Researcher: A loop tyrosine on the bacterial S23 ribosomal protein lies against several side chains of this antibody Fv.

The target sequence: MEKRHQKLDVWRDAMTLVEVIYRLTAAFPSDEKFGLTAQLRRAAVSVPSNIAEGAARTSRTEYVRFLSIARGSLAEIDTQIEIARRLGYLPSDRDIDETVQKVFARLNALIKRLSSPPQES

The starting design: VH: QVQLQQSGPRLVRPSQTLSLTCAISGDSVTSSGRWWSWIRQSPSRGLEWLGRTGYFGFWKNDYAVSVKSRITVNPDTSRNQFTLQLNSVTPEDTALYYCAREGVGETGLFGAFAYWGQGTLVTVSS VL: QSALTQPASVSGSPGQSITISCTGTSSDVGGALFDSWYQQHPDKAPKVLLYEVSKRPSGVSSRFSGSKSGNTASLTISGLQAEDQADYHCSSVADDSGAVFGGGTKLTVL

Predicted starting complex, target first:
Amino acid sequence: MEKRHQKLDVWRDAMTLVEVIYRLTAAFPSDEKFGLTAQLRRAAVSVPSNIAEGAARTSRTEYVRFLSIARGSLAEIDTQIEIARRLGYLPSDRDIDETVQKVFARLNALIKRLSSPPQES
Amino acid sequence: QVQLQQSGPRLVRPSQTLSLTCAISGDSVTSSGRWWSWIRQSPSRGLEWLGRTGYFGFWKNDYAVSVKSRITVNPDTSRNQFTLQLNSVTPEDTALYYCAREGVGETGLFGAFAYWGQGTLVTVSS
Amino acid sequence: QSALTQPASVSGSPGQSITISCTGTSSDVGGALFDSWYQQHPDKAPKVLLYEVSKRPSGVSSRFSGSKSGNTASLTISGLQAEDQADYHCSSVADDSGAVFGGGTKLTVL
């Protein structure tokens, strides 16, 4: 039986992002194990974790707050991927960029929808 | 075109050091975005990755846990090659040894070995 | 002991499709599964067929395709030809360092 957050496209895409980040960072030089590898994995895990926590809240304000934290973690991932590219650890492959942008787009759309209160007429 | 040419002795006595060399043409051992790896193959173990060296602003090395205490992989920038040294060999180190280029960065073949040397069968025996 | 499990052998007739599996020993996210596939003919070095699960290098036939489900990567060869008779190896990136290979699968074309 699926939990509420498991039905969200954004959560499913965030879980895919975690898998991609773990795969990519597994190839990093071994001396990054407690450096960039660990930092990227922590940030990646934070995205679906905060989506799930937000979805479990009954308040729209709290839901948006957790989604905003997830979006911040995405920005962190985006920067750390660029750091890894500049260090030569990652290909210029655009698949990871598309995955990150897909999650950004879904998060932004969900935040906008939840931040649009019913009109006061 | 990238080519890898191996050389080294084919018979090594137990307890000695196995040394192999891989000469690179069509690429540079100092080029970023790739690793220079050693892989061996035996009937009992199949393909077994041993270790690698690569340049990422400074030289980095990674070694398989199974051989970590005995292995060194070194670049030789003046000859555009890299070497394998495996200390204290036993008959279980008998295998067909390959060098290979492993893709990272701009090669587009992330985590894959697209270029292989011709192989050197090394026998460890008295 | 290999961390990646492949069947020892598979067979098929010309024109058929066959699938070779490669299963990791770990179920955690980012396990050492699915990164690349190699074809090896007798007395030759391995040749890369696929990387990053399903990507084909330039010059590799579209008859070779890859997929992953959970801890299992799959290589599918469609339209089998006699020249496909070879050993096939999967490999993945190990968390500790470098690469890990499966035990290999001998493909016989009948």

Modeller: That is Tyr89. Binder residues carry HC or LC, for heavy or light chain, and unlabelled residues are the target's, with sequential numbering along each chain. All structures here are predicted, and the binding outcomes are computed from them rather than measured.

Tyr89 meets HC Phe56, HC Lys60 and HC Val104. HC Phe110 rests on a nonpolar patch of Leu24, Ala27, Leu90 and Pro91, while LC Asp95 forms a salt bridge with Arg41.

Researcher: With the start as our reference, is HC Lys60Pro/HC Val104Phe likely to strengthen binding?

Modeller: No, it is predicted to weaken it greatly. HC Lys60, in CDR-H2, pairs with Asp31 and lies along Pro29 and Tyr89. The variant cannot be placed reliably, so its contacts are unknown. Proline removes the charge and restricts the backbone, while phenylalanine in CDR-H3 may crowd Tyr89.

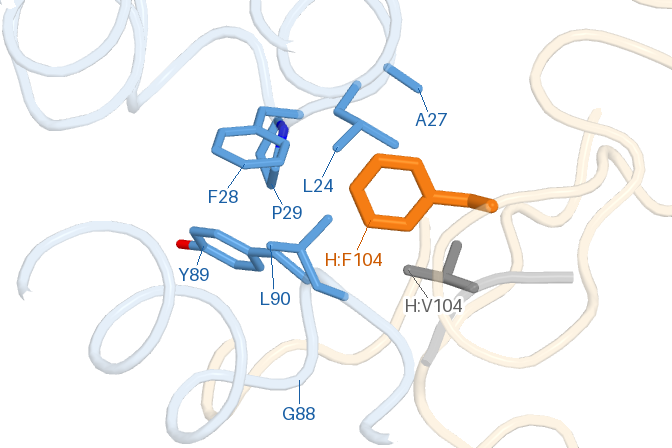
HC Val104Phe, with the old side chain gray, the new one orange and target residues including Pro29, Gly88 and Tyr89 blue. The close-ups each come from a single predicted structure, whose polar contacts are dashed; only those that persist from model to model count as bonds in the text.

Researcher: Is LC Asp96Thr an upgrade or a downgrade?

Modeller: A large predicted downgrade. This CDR-L3 aspartate only grazes Lys33, and the variant has no dependable pose. So light a contact hardly explains the drop, though lost attraction to the lysine could contribute.

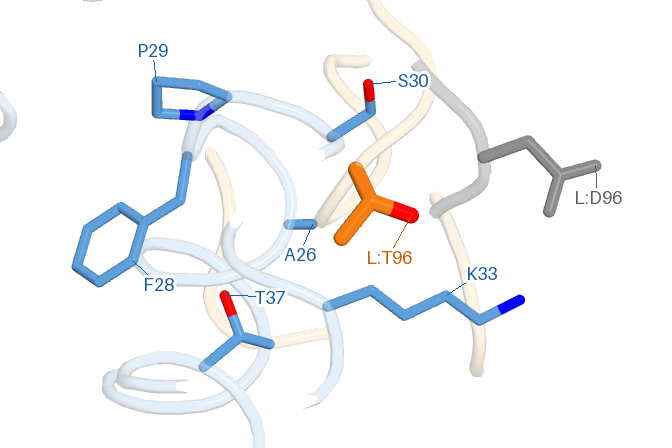
LC Asp96Thr, overlaid on the reference pose near target Ser30, Lys33 and Thr37.

Researcher: Does LC Ala94Leu/LC Asp96Ser leave binding better or worse than the reference?

Modeller: Far worse, as modelled. LC Ala94, also in CDR-L3, just brushes Ala26, and the new contacts are unresolved. Leucine may lack room, and serine again removes the negative charge near Lys33.

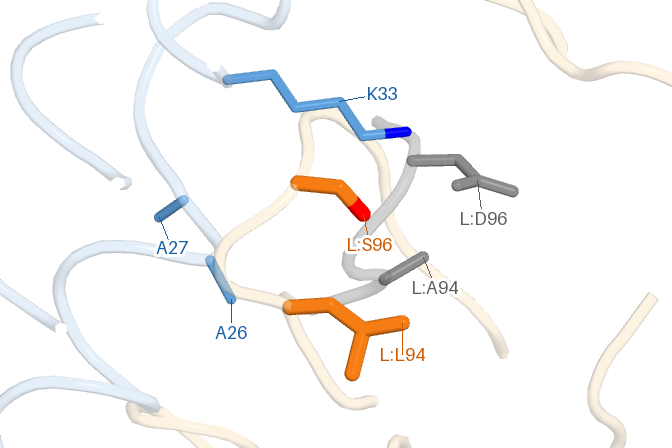
LC Ala94Leu/LC Asp96Ser, overlaid on the reference pose with target Ala26, Ala27 and Lys33.

Researcher: Give me a call on HC Lys60Trp/HC Val104Ile: keep, cut or indifferent?

Modeller: Cut; predicted binding worsens sharply. No trustworthy arrangement emerges. Tryptophan cannot replace the salt bridge to Asp31, and isoleucine enlarges the side chain facing Tyr89. The lost charge is a plausible cause, but the mutations are not separated.

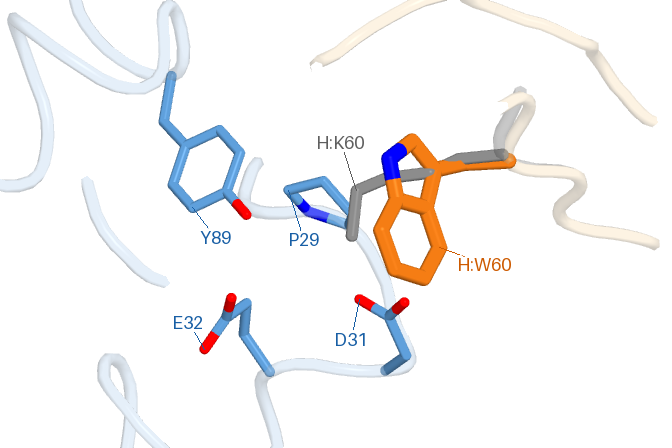
HC Lys60Trp, overlaid on the reference pose with target Pro29, Asp31, Glu32 and Tyr89.

Researcher: I need a binder at least as good as the reference. Does HC Val104Leu/HC Phe110Trp clear that bar?

Modeller: No, its computed binding falls short. Both CDR-H3 residues already fit against the target, the valine on Tyr89 and the phenylalanine on the nonpolar patch. Larger replacements may overfill the space, though the variant's placement is too uncertain to show it.

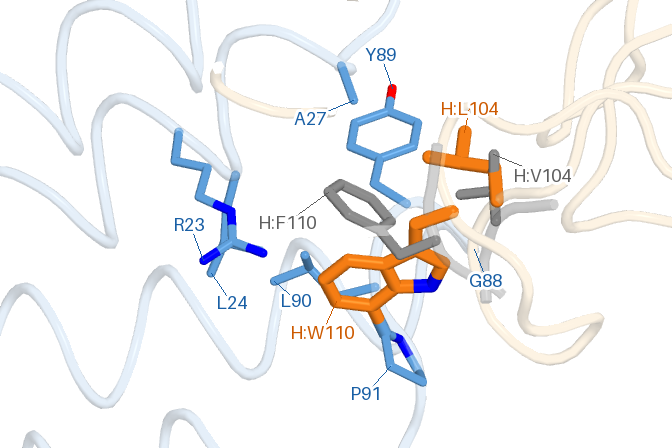
HC Val104Leu/HC Phe110Trp with target residues including Leu24, Ala27, Tyr89 and Pro91.

Researcher: After HC Phe58Arg, does binding go down?

Modeller: No, it is predicted to go up, and this becomes the reference. The CDR-H2 phenylalanine has no steady partner, whereas arginine forms a salt bridge with Asp31. HC Lys60 also gains a salt bridge to Glu32 and a hydrogen bond to Tyr89. Extra positive charge appears to suit this acidic stretch of helix.

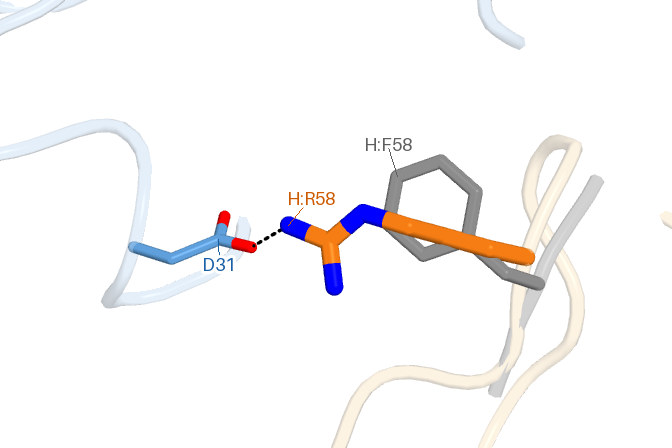
HC Phe58Arg with target Asp31.

Researcher: Is HC Arg52His/LC Phe34Val likely to strengthen binding?

Modeller: No, weaker binding is expected. HC Arg52, in CDR-H2, hydrogen-bonds to the Ala27 backbone, and LC Phe34, in CDR-L1, covers Arg23, Leu24 and Ala27. Neither replacement holds a steady contact, probably because both are shorter.

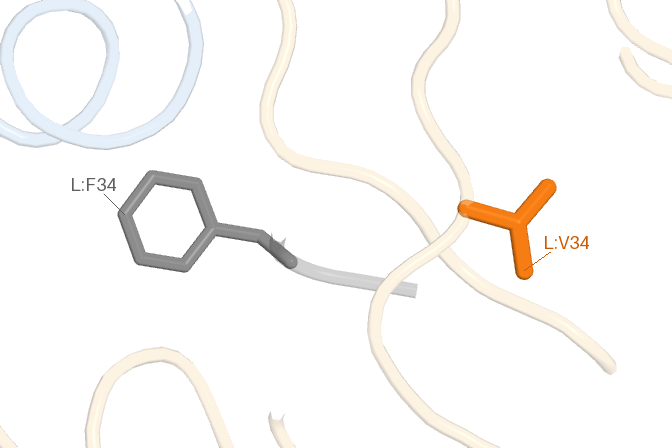
LC Phe34Val, with the earlier binder overlaid on the variant's pose and no target residue close enough to draw.

Researcher: Is LC Ala32Gln/LC Glu52His an upgrade or a downgrade?

Modeller: A downgrade in the prediction. In CDR-L1, glutamine loses alanine's faint touch on Arg23. In CDR-L2, glutamate sits near the like charges of target Asp93 and Asp95, while histidine merely grazes Asp93. Removing repulsion ought to help, so the contacts do not explain this well.

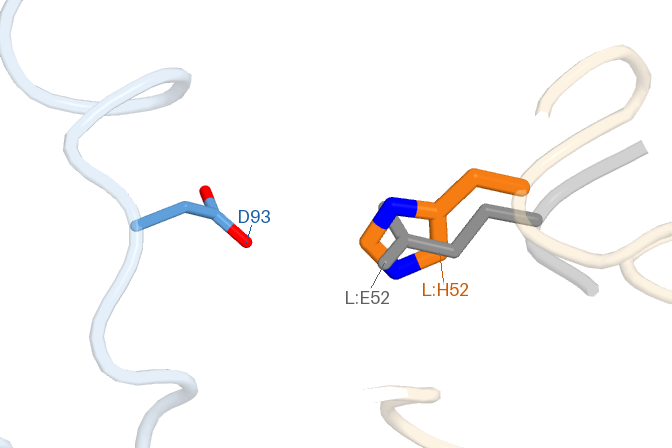
LC Glu52His with target Asp93.

Researcher: Tell me whether HC Phe56Tyr/HC Lys60Glu leaves binding better or worse.

Modeller: Much worse, by prediction. In the reference, HC Phe56 of CDR-H2 lies on Gly88 and Tyr89, and HC Lys60 pairs with Asp31 and Glu32. The variant finds no reliable pose. Glutamate would probably repel those acids, but the added tyrosine hydroxyl could matter too.

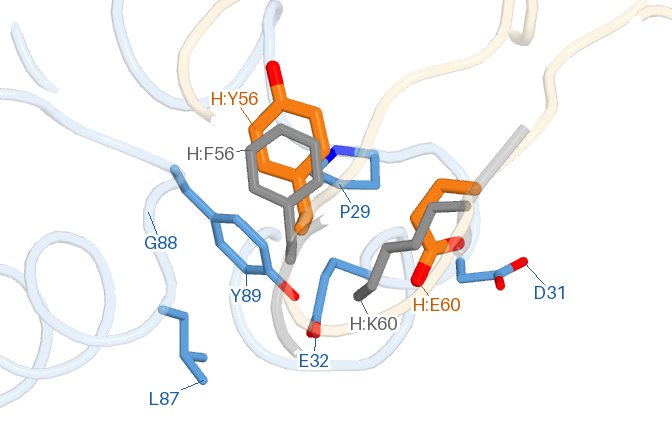
HC Phe56Tyr/HC Lys60Glu with target residues including Asp31, Glu32, Gly88 and Tyr89.

Researcher: Keep, cut or indifferent on HC Arg52Trp/HC Glu106Thr?

Modeller: Cut; modelled binding falls steeply. The arginine hydrogen-bonds to the Ala27 backbone, and the CDR-H3 glutamate to Ser92. A bulky ring and a short threonine may forfeit those bonds, although their positions cannot be established.

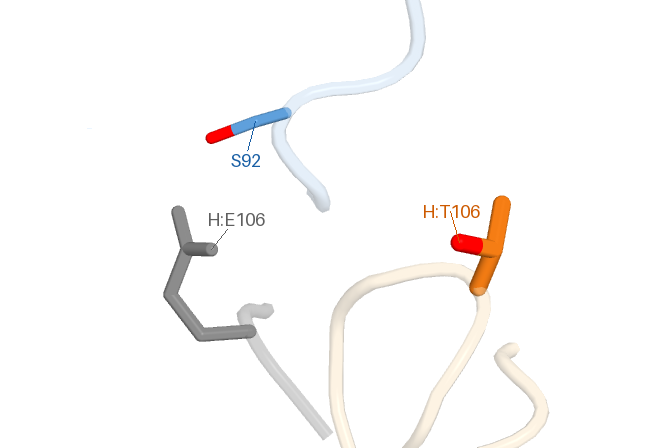
HC Glu106Thr, overlaid on the reference pose with target Ser92.

Researcher: Does HC Val104Ser/LC Ala32Gly at least match the reference?

Modeller: Yes, it surpasses it in predicted binding, and both mutations carry forward. Serine trades valine's packing on Tyr89 for a hydrogen bond to the Gly88 backbone. LC Gly32 only skims Arg23, as alanine does.

HC Gly105 gains a backbone-to-backbone hydrogen bond with Gly88, HC Phe110 leaves Leu24 and meets Tyr89, and LC Phe34 reaches Pro91. HC Lys60 loses Glu32, and HC Glu106 loses its bond to Ser92. A small polar residue may let CDR-H3 settle against the target loop, but neither mutation can be credited alone.

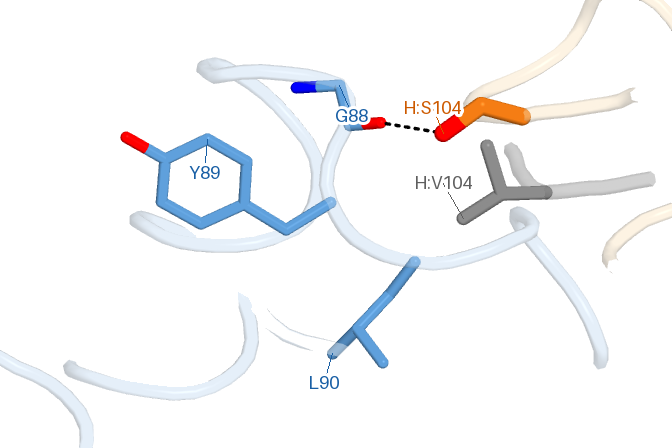
HC Val104Ser with target Gly88, Tyr89 and Leu90.

Researcher: Does binding drop after HC Phe56Leu/HC Phe110Met?

Modeller: Yes, the computed drop is large. Leucine keeps Tyr89 but loses Gly88, and methionine keeps Tyr89, Leu90 and Pro91 but loses Ala27. The HC Ser104 bond to Gly88 and the LC Phe34 contact with Pro91 also go. Flat, rigid rings may cover this surface more fully.

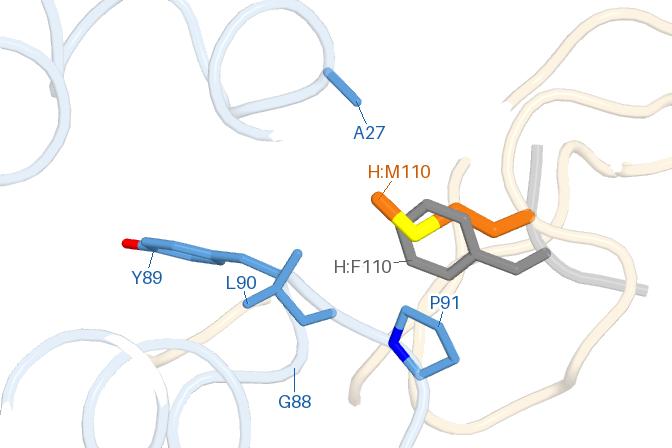
HC Phe110Met with target Ala27 and Gly88 through Pro91.

Researcher: Is HC Gly105Lys/HC Phe110Trp likely to strengthen binding?

Modeller: No, it is expected to weaken it. Lysine touches Gly88 and bonds to the Arg85 backbone, but gives up glycine's backbone bond. Tryptophan retains the loop contacts without Ala27. LC Glu52 gains a salt bridge to Arg94, yet HC Ser104 loses its bond to Gly88, LC Leu33 leaves Arg23 and LC Phe34 leaves Pro91. The added bulk may disturb the surrounding fit.

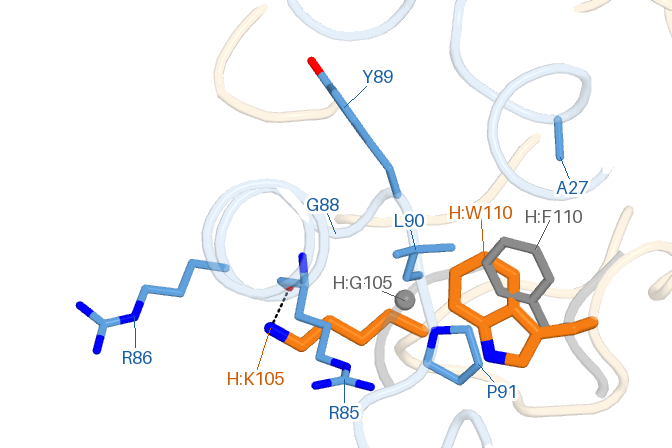
HC Gly105Lys/HC Phe110Trp with target residues including Ala27, Arg85, Gly88 and Pro91.

Researcher: Is HC Arg58Lys/HC Glu106Arg an upgrade or a downgrade?

Modeller: A predicted upgrade, and the new reference. Lysine preserves the salt bridge to Asp31. HC Glu106 has no steady partner by now, whereas arginine hydrogen-bonds to the backbones of Arg86 and Leu87. LC Glu52 gains contact with Pro91, while HC Asp62 loses its packing on Ser30 and HC Ser104 its bond to Gly88. Carbonyls at a helix end plausibly suit arginine, though its contribution is not isolated.

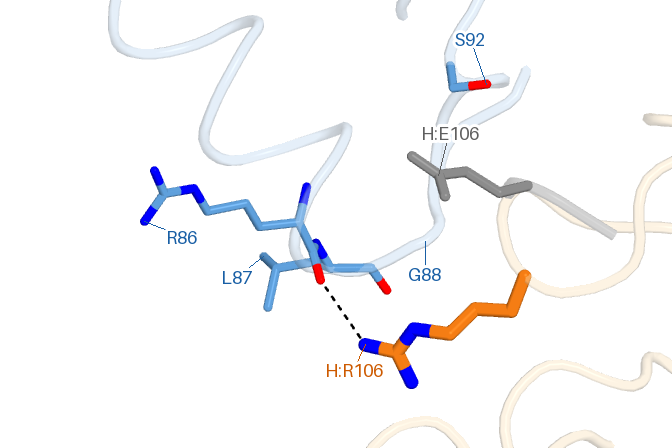
HC Glu106Arg with target Arg86, Leu87, Gly88 and Ser92.

Researcher: Does HC Arg52Leu/LC Val93Tyr bind better or worse than that reference?

Modeller: Far worse, as predicted. HC Arg52 now only brushes Ala27, Phe28 and Pro29, while LC Val93 of CDR-L3 sits against Ala26 and Ala27. The variant has no convincing placement. Tyrosine may be too large beside that helix, and leucine removes a charge.

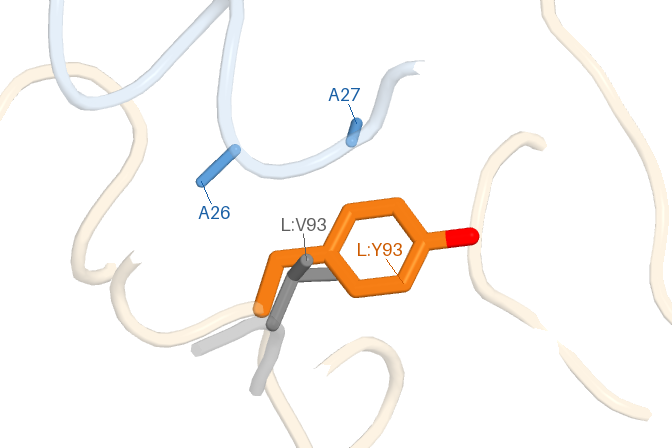
LC Val93Tyr, overlaid on the reference pose with target Ala26 and Ala27.

Researcher: What is your call on HC Gly105Ala: keep, cut or indifferent?

Modeller: Cut; modelled binding worsens. Alanine rests against Gly88 but loses the backbone hydrogen bond. HC Arg106 loses its bond to Leu87, and both LC Phe34 and LC Glu52 leave Pro91, although HC Asp62 regains packing on Ser30. Even a methyl group seems to spoil the close approach of the loops.

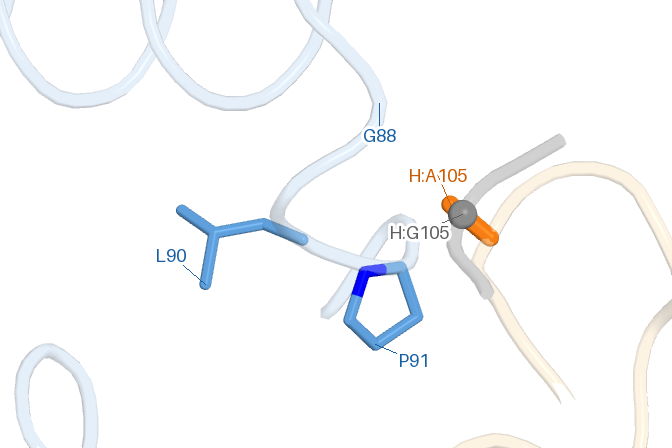
HC Gly105Ala with target Gly88, Leu90 and Pro91.

Researcher: Which design ranks highest overall?

Modeller: The one carrying HC Phe58Lys/HC Val104Ser/HC Glu106Arg/LC Ala32Gly. It is predicted to bind far better than the start, with a confidently modelled interface.

Its sequence: VH: QVQLQQSGPRLVRPSQTLSLTCAISGDSVTSSGRWWSWIRQSPSRGLEWLGRTGYFGKWKNDYAVSVKSRITVNPDTSRNQFTLQLNSVTPEDTALYYCAREGSGRTGLFGAFAYWGQGTLVTVSS VL: QSALTQPASVSGSPGQSITISCTGTSSDVGGGLFDSWYQQHPDKAPKVLLYEVSKRPSGVSSRFSGSKSGNTASLTISGLQAEDQADYHCSSVADDSGAVFGGGTKLTVL

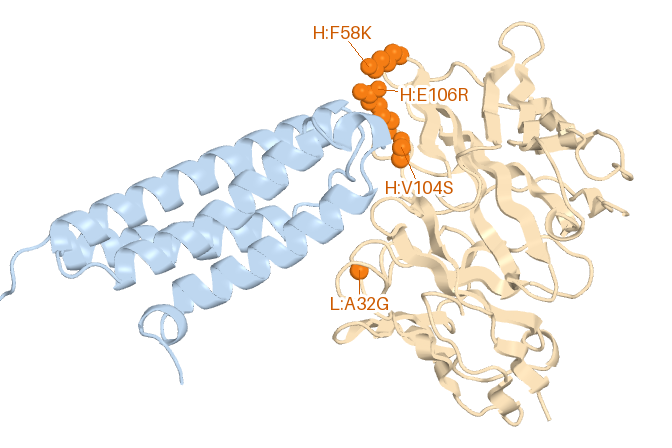
The whole final complex, with the target pale blue, the binder pale orange and side chains that differ from the start as orange spheres.

Researcher: What does this target want from a binder?

Modeller: The predictions favor positive side chains at HC 58 and HC 60 facing Asp31, and aspartates at LC 95 and LC 96, which pair with Arg41 and Lys33 in the final model. Along Arg86 to Gly88, they favor hydrogen bonds to the target backbone from HC Gly105 and HC Arg106, with a small serine alongside at HC 104. Phenylalanines at HC 110 and LC 34, with valine at LC 93, cover the nonpolar surface around Ala27 and Pro91.

They disfavor threonine at LC 96 and even alanine at HC 105. On the less direct evidence of paired mutations, they also argue against replacing HC Lys60, HC Arg52 or HC Phe56, enlarging HC 104, or exchanging HC Phe110 for a bulkier or more flexible side chain.